A valine on one of the helices of the target, adenylosuccinate lyase, offers a binder a small nonpolar knob. Leucines and alanines extend this greasy patch, and acidic residues and arginines lie nearby.

The target sequence, which may be a single domain: MPPPRTLSPGWGPRTARAAAALATNELRVAYALHPVRLLTELRAPEAVPALITTLRRRLRPHDPYRRVALACVEGLGELGDPRAEPVLGDALAHPALAEAAVRALARIPRPR

The starting binder, a nanobody: QVQLVESGGGLVQAGGSLRLSCAVSGRTSGIALLGWFRQAPGKEREFVAGIVLASGSTYVADSAKGRFTISRDNAKNSVYLQMDSLKPEDTALYYCAALVRADSPYSPRPIYYWYWGQGTQVTVSS

This is the structural model for those sequences.
């Protein structure tokens, strides 16, 4: 896991809050791709909830924003937080996401 | 609970073939994904191939695409991994895995959990 890029004091939390707002903005979904990837890179506390919210919304039938959904799946796998498991499990029903969802689920720690 | 028993691992020369089997038993309702992962020494566990049970769709990792085939028999309690054109980098401990969905009246979201077999060793010599 690479270290996060260094940011000046105060910029990291504001950048993460702005990215979370952009990632979850239903009026601007086409622009969510980079905010989703930035949230993953920063590993901020806002990342997992924002990616879950964004991904859950993208799991509607015929949703056109597959690249945004895929970035959420990949980001949630990299972050490895158990909170993502339900939305990742549901992503298995979506062919464009299923393989990435399998890989993401495998990275979440689980006892046997 | 679900129980997974792998078989078919072994030692094989490069270019050879192996067929892994996984017998699935117990409470098999709710399995969402059934498949294979592997872990080589010093590496993280990685996805190899899987079947999404609701659709029957199969997925094979890029490193194995064209060489490995996953299939399921008509009894739907076994899954197979046919491994052809084996390479030394395929050497790993191979795990059968099942992801199981459980719904609860006490939670608005399903709970997913993994069951893993003990693993079967595949060793590919030069």
């Amino acid at each position: 896991m690479p270290p996060p890029r260094t940011l000046s004091p105060g910029w990291g939390p504001r950048t993460a809050r702005a990215a979370a707002a952009l990632a979850t903005n239903e009026l601007r979904v086409a622009y969510a791709l980079h905010p989703v990837r930035l949230l993953t890179e920063l590993r901020a506390p806002e990342a997992v909830p924002a990616l879950i919210t964004t991904l859950r919304r993208r799991l509607r039938p015929h949703d056109p924003y597959r690249r945004v959904a895929l970035a959420c799946v990949e980001g949630l796998g990299e972050l490895g937080d158990p909170r993502a498991e339900p939305v990742l499990g549901d992503a298995l029903a979506h062919p464009a996401l299923a393989e990435a969802a399998v890989r993401a689920l495998a990275r979440i720690p689980r006892p046997r | 609970q679900v129980q997974l028993v792998e078989s078919g691992g072994g030692l094989v020369q490069a270019g050879g073939s192996l067929r892994l089997s996984c017998a699935v038993s117990g409470r098999t309702s709710g399995i969402a994904l059934l498949g294979w992962f592997r872990q080589a020494p010093g590496k993280e566990r990685e996805f190899v191939a899987g079947i999404v049970l609701a659709s029957g769709s199969t997925y094979v990792a890029d490193s194995a695409k064209g060489r490995f085939t996953i299939s399921r028999d008509n009894a739907k309690n076994s899954v197979y991994l046919q491994m052809d054109s084996l390479k030394p980098e395929d050497t790993a401990l191979y795990y059968c895995a099942a992801l199981v969905r459980a719904d609860s009246p006490y939670s608005p979201r399903p709970i997913y959990y993994w069951y893993w077999g003990q693993g079967t060793q595949v060793t590919v010599s030069s």

Every structure here is a prediction, and every effect on binding is judged by computer from the modelled interface rather than measured. Numbering runs sequentially along each chain, with no antibody scheme.

At the start, the binder's Leu33 (CDR1) and Phe47 (framework) rest against that valine, Val102. In CDR2, Val52 meets target Leu92, and Tyr59 covers target Ala98 and Glu99. In CDR3, Tyr112 lies across target Glu85, Pro86 and Gly89 and hydrogen-bonds to target Asp90, which also forms a salt bridge with binder Arg101. Each step changes the parent, meaning the best design so far, and is compared with it.

## Step 1: Leucine in CDR2

Y59L+S107T+P108G makes predicted binding stronger. The smaller Leu59 keeps target Ala98 but lets go of Glu99, while CDR3 positions 107 and 108 have no steady contact before or after. The binder shifts: its Pro110 reaches target Pro86, Tyr112 gains a backbone hydrogen bond to target Glu85, and Trp114 hydrogen-bonds to the backbone of target Leu105. Binder Arg109 also leaves target Arg56, perhaps easing repulsion. No single change can take the credit, and all three carry forward.

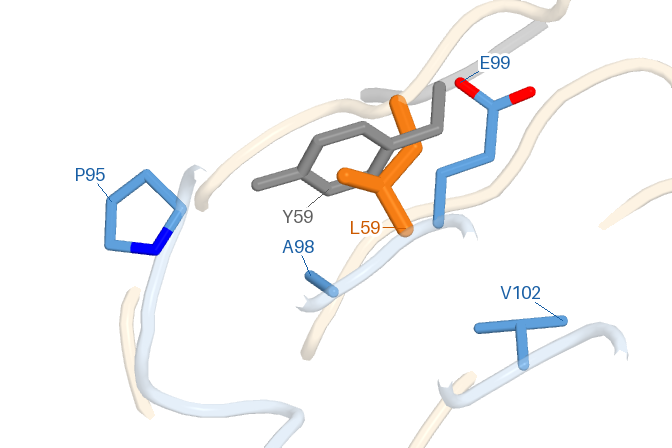
Y59L beside target Ala98, Glu99 and Val102, with the old side chain gray, the new one orange and target residues blue. In every panel, a dashed line is a polar contact in that particular model; the text counts only contacts that most of the models share.

## Step 2: Two CDR2 positions

With L53V+L59Y, predicted binding is weaker. Binder position 53 stays off the target, and Tyr59 regains target Glu99. The pose moves, restoring the salt bridge to target Asp90 but bringing binder Lys65 near target Arg103 and undoing the Pro110 contact and Tyr112 backbone bond in CDR3. Those costs may outweigh the gains, and the parent stays.

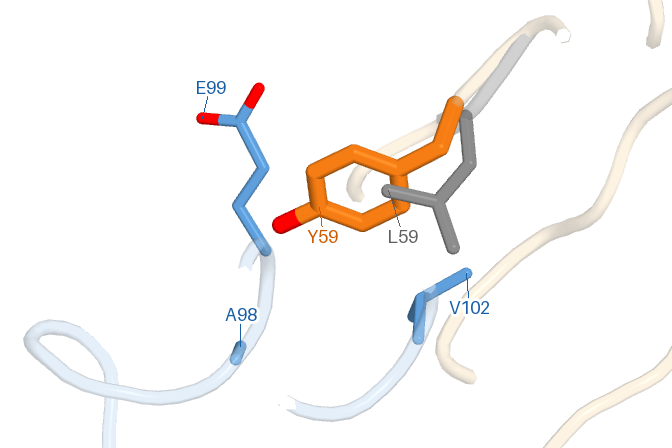
L59Y near target Ala98, Glu99 and Val102, with the parent laid onto the new pose.

## Step 3: Glutamine at 112

L59A+L99I+Y112Q gives much weaker predicted binding and is dropped. The variant has no reliable placement, so only the old contacts can guide us. Glutamine lacks the flat ring that Tyr112 lays over target Glu85 and Gly89, and alanine has less reach toward target Ala98. Either loss could matter, as could reshaping CDR3's Leu99 near target Leu92 and Leu105.

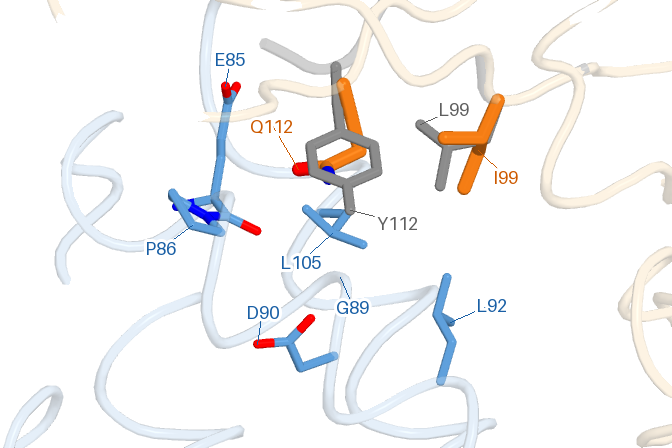
Y112Q+L99I laid onto the parent's pose, with target Glu85, Gly89, Asp90, Leu92 and Leu105.

## Step 4: Glycine, tyrosine and proline

Predicted binding is about the same after S57G+L59Y+D103P, and the parent is kept. Binder positions 57 and 103 make no lasting contact, while Tyr59 spreads over target Ala98, Glu99 and Val102. The shifted pose loses the same CDR3 contacts as in step 2, but binder Asp62 now pairs with target Arg103, which may compensate. Tyrosine at 59 can evidently be tolerated.

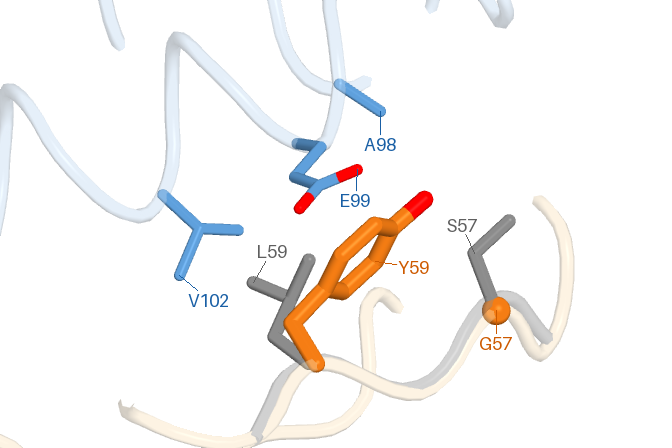
L59Y+S57G with target Ala98, Glu99 and Val102, the parent superposed on the new pose.

## Step 5: Asparagine and aspartate

L59N+L99I+I111D leaves predicted binding much weaker, with no dependable pose, and is discarded. In the parent, Leu59 touches target Ala98, and CDR3's Ile111 grazes target Glu85 and Arg110. A polar amide may suit alanine's methyl group poorly, and the new aspartate could repel target Glu85.

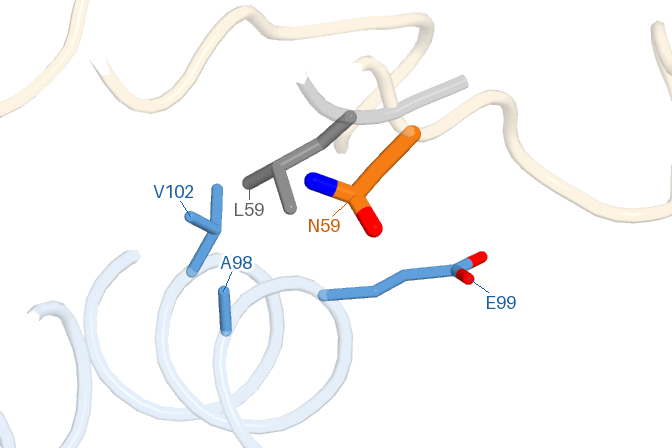
L59N beside target Ala98, Glu99 and Val102.

## Step 6: Arginine in CDR1

For L33R+P110E+I111S, predicted binding is far weaker, so the parent stands. No trustworthy complex emerges. Leu33 sits lightly against target Val102, where arginine would bring a charge to a nonpolar surface. Glutamate replaces the proline that meets target Pro86, on a helix already carrying two acidic residues. Both are plausible costs.

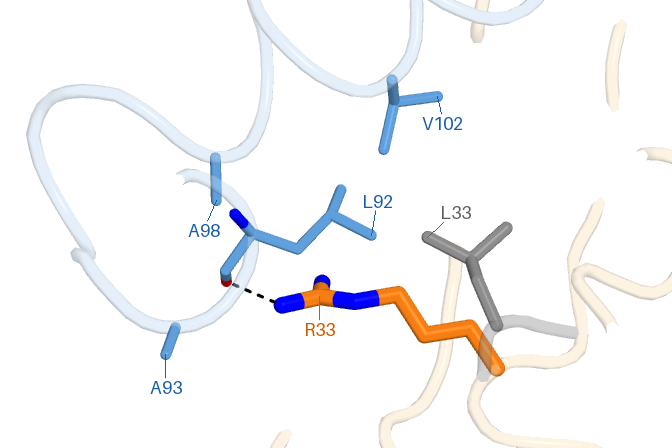
L33R among target Leu92, Ala93, Ala98 and Val102.

## Step 7: Lysine for arginine

L59Y+R101K makes predicted binding much weaker and is not kept. Tyr59 again adds target Glu99, and neither residue at CDR3 position 101 holds the target steadily. Elsewhere, binder Phe47 loses target Glu99, Tyr112 loses target Glu85, and Arg109 approaches the like-charged target Arg56. The effect seems indirect, since contacts at the changed positions do not explain it.

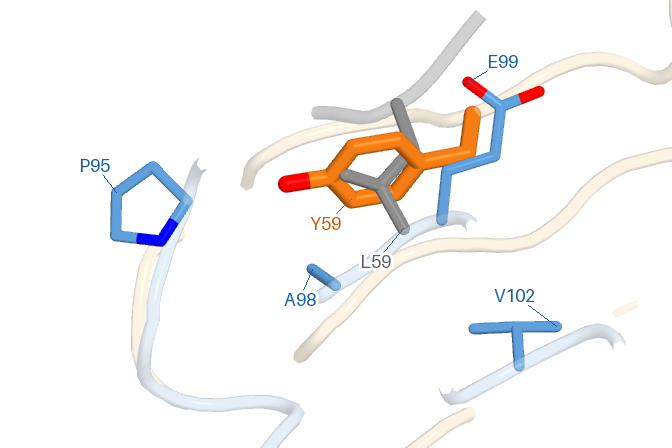
L59Y with target Pro95, Ala98, Glu99 and Val102.

## Step 8: Aliphatic swaps

Much weaker predicted binding follows V52I+L99I+I111V, and the parent remains. Ile52 settles more firmly on target Leu92, Ile99 only brushes the target leucines as before, and Val111 loses a faint contact. Binder Tyr112 moves its backbone bond from target Glu85 to target Arg110 and replaces binder Pro110 against target Pro86. These modest differences leave the large drop unexplained.

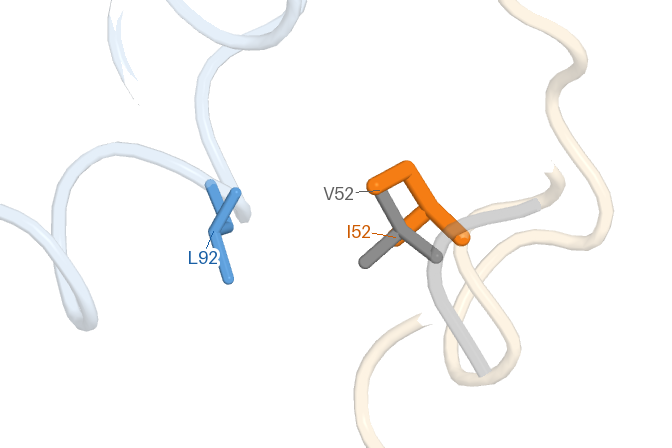
V52I next to target Leu92.

## Step 9: Aspartate in CDR1

With L33D+Y113W, predicted binding is far weaker, and neither change is retained. The binder cannot be placed with confidence. Charges of both signs at position 33 have now accompanied large losses, suggesting that target Val102 prefers a nonpolar neighbour. However, enlarging CDR3's Tyr113, which leans on target Arg110, could also contribute.

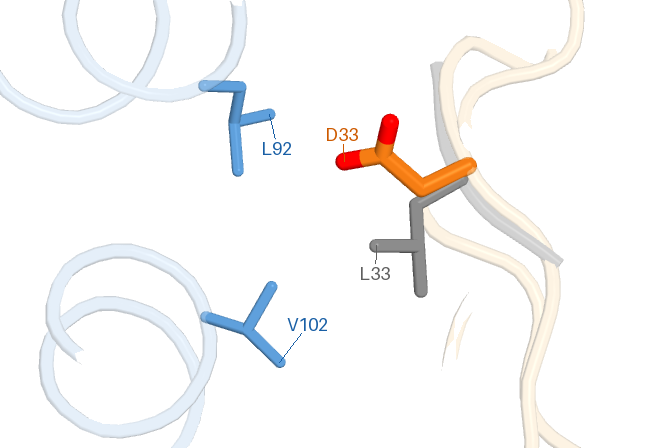
L33D laid onto the parent's pose near target Leu92 and Val102.

## Step 10: Rings in CDR1 and CDR2

L33W+V52F+L59H yields much weaker predicted binding and is set aside. Trp33 does engage target Val102, but the pose changes: Phe52 lands on target Leu105 and Ala106, and His59 on target Leu92 instead of Ala98. Binder Phe47 loses target Val102, and Pro110 loses target Pro86. The added bulk probably pushes the binder into a poorer fit.

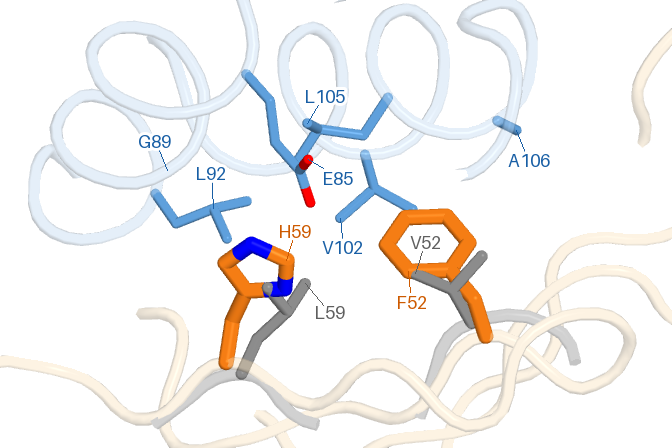
L59H+V52F with target Leu92, Val102, Leu105 and Ala106, the parent laid onto the new pose.

## Step 11: A change in each loop

Predicted binding is weaker with A32Y+L59V+P110K, so the parent continues. Tyr32 contacts target Leu92, which alanine only skimmed, and hydrogen-bonds to the backbone of target Gly89. Val59 touches target Ala98 and Glu99, while Lys110 trades target Pro86 for a salt bridge to Asp90. These gains do not account for the outcome, although exposed polar pairs often repay little of the cost of shedding water.

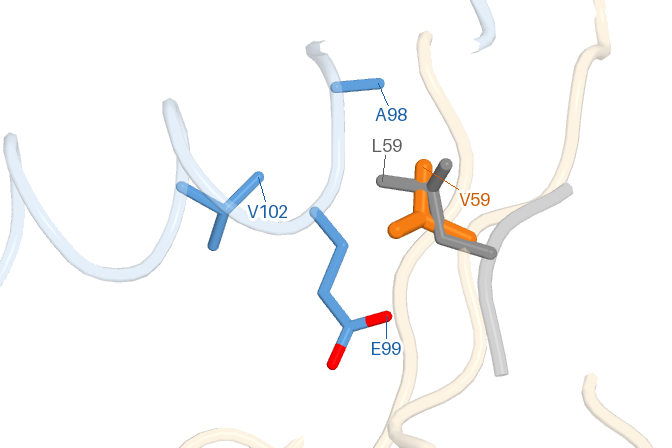
L59V beside target Ala98, Glu99 and Val102.

## Step 12: Two CDR3 aromatics

Y112Q+W114G makes predicted binding far weaker and is rejected. No credible pose is found. In the parent, Tyr112 covers target Glu85 and Gly89, and Trp114 spans target Val102, Leu105 and Ala106. Removing both rings likely strips away much of the buried surface, though their shares cannot be separated.

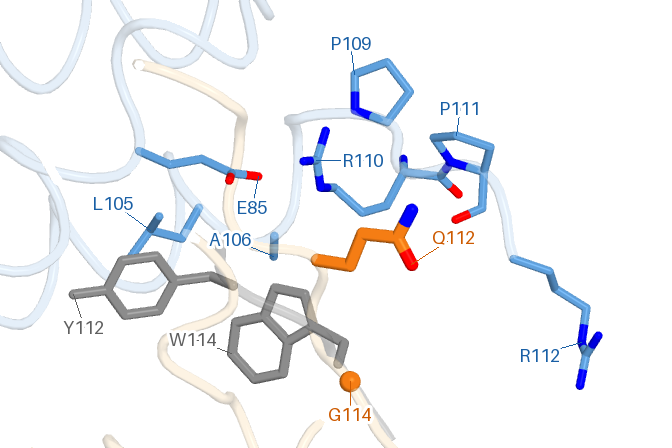
Y112Q+W114G laid onto the parent's pose, with target Glu85, Leu105, Ala106 and Arg110.

## Step 13: Charge reversal at 109

After L59Y+R109E+I111T, predicted binding is much weaker and the placement uncertain, so nothing carries forward. Binder Arg109 has no steady partner, and Ile111 lies just within reach of target Glu85 and Arg110. Making CDR3 more negative near an acidic helix may hurt, but the old contacts offer no direct explanation.

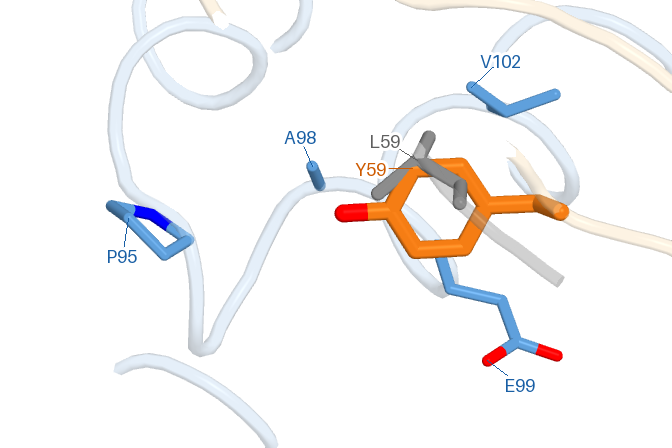
L59Y near target Pro95, Ala98, Glu99 and Val102.

## Step 14: Aspartate, proline and alanine

L59D+L99P+P110A gives far weaker predicted binding, with no reliable complex, and the parent holds. Asp59 could repel target Glu99. Proline at binder position 99 may distort the base of CDR3, and Ala110 removes the ring that meets target Pro86.

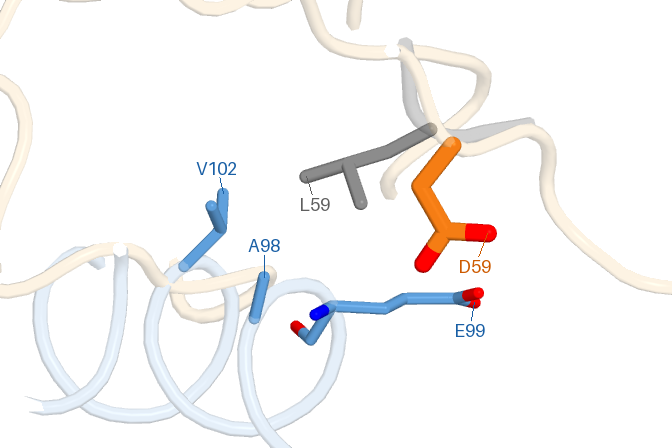
L59D laid onto the parent's pose beside target Ala98, Glu99 and Val102.

## Step 15: Smaller side chains in CDR3

With L99V+W114F, predicted binding is stronger. Val99 sits against target Leu92, which leucine only grazed. Phe114 gives up tryptophan's hydrogen bond but still covers target Val102, Leu105 and Ala106. Binder Phe47 adds target Arg103, Tyr112 regains target Pro86 and its hydrogen bond to Asp90, and binder Asp62 is no longer close to target Glu99. Smaller nonpolar side chains may let the surfaces seat more closely. The two changes together make the new parent.

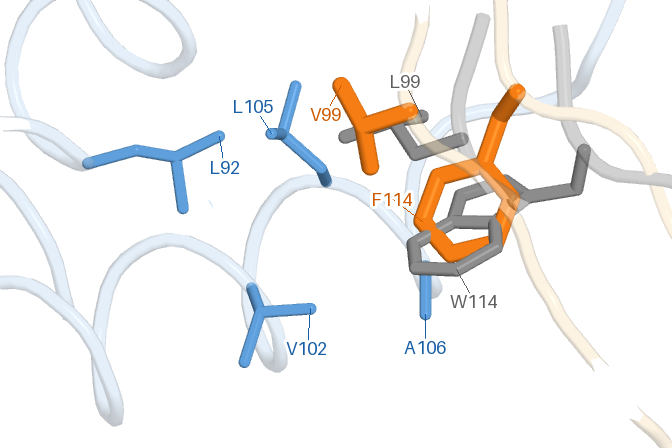
W114F+L99V with target Leu92, Val102, Leu105 and Ala106.

## Step 16: Phenylalanine at 112

A32I+Y112F+Y115W leaves predicted binding much weaker and is dropped. Ile32 gains a firmer contact with target Leu92 as binder Val99 loses it, and position 115 stays off the interface. Phe112 still covers target Pro86 and Gly89 and adds Glu85, but has no hydroxyl for Asp90. That missing bond is a likely cost, though it is not tested alone.

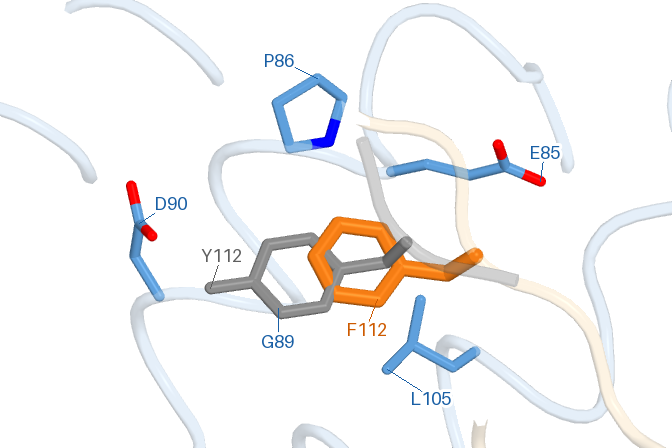
Y112F beside target Glu85, Pro86, Gly89 and Asp90.

## Step 17: Two reversions and a glycine

Predicted binding is far weaker for L59Y+R109G+F114W, and the parent is retained. The variant finds no convincing pose. Larger side chains return opposite target Ala98 and Glu99 and over the Val102 patch, possibly spoiling the fit. Binder Arg109 has no steady contact to lose, but glycine could loosen CDR3.

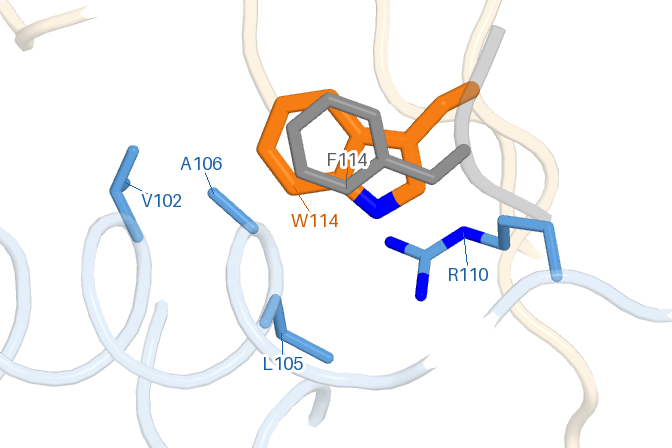
F114W with target Val102, Leu105, Ala106 and Arg110.

## What the target wants

The best design overall comes from step 15: QVQLVESGGGLVQAGGSLRLSCAVSGRTSGIALLGWFRQAPGKEREFVAGIVLASGSTLVADSAKGRFTISRDNAKNSVYLQMDSLKPEDTALYYCAAVVRADSPYTGRPIYYFYWGQGTQVTVSS

It carries Y59L+L99V+S107T+P108G+W114F. Its predicted binding is much stronger than the starting design's, and its interface is modelled with moderate confidence.

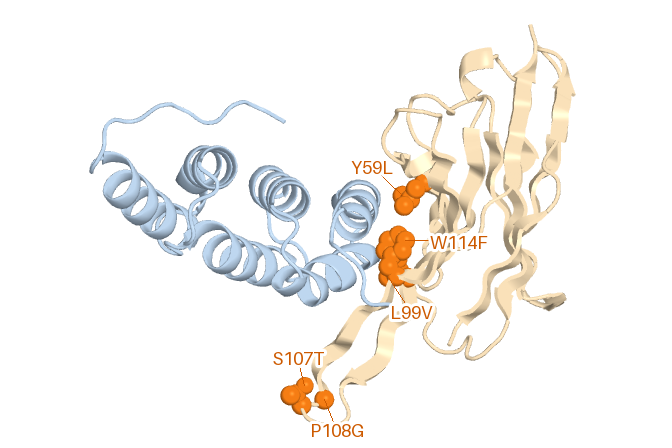
The whole final complex, with the target pale blue, the binder pale orange and side chains that differ from the start as orange spheres.

The predictions favor a compact nonpolar surface over target Leu92, Val102, Leu105 and Ala106. The binder supplies it with aliphatic Leu33 and Val99, the ring of Phe114, and framework aromatics Phe37, Phe47 and Trp116. They also favor tyrosine at binder position 112, its ring over target Pro86 and Gly89 and its hydroxyl available to Asp90. At binder position 59, leucine suits target Ala98 and Glu99, though tyrosine is tolerated in one combination.

Because every step combines changes, the cautions are inferences. In the binder, the predictions argue against charge at 33, polar residues at 111, added acids near the target's acidic residues, several bulky rings in CDR1 and CDR2 at once, and removing the rings at 112 and 114. They favor a close nonpolar fit, with the tyrosine's hydrogen bond beside it, over simply adding contacts.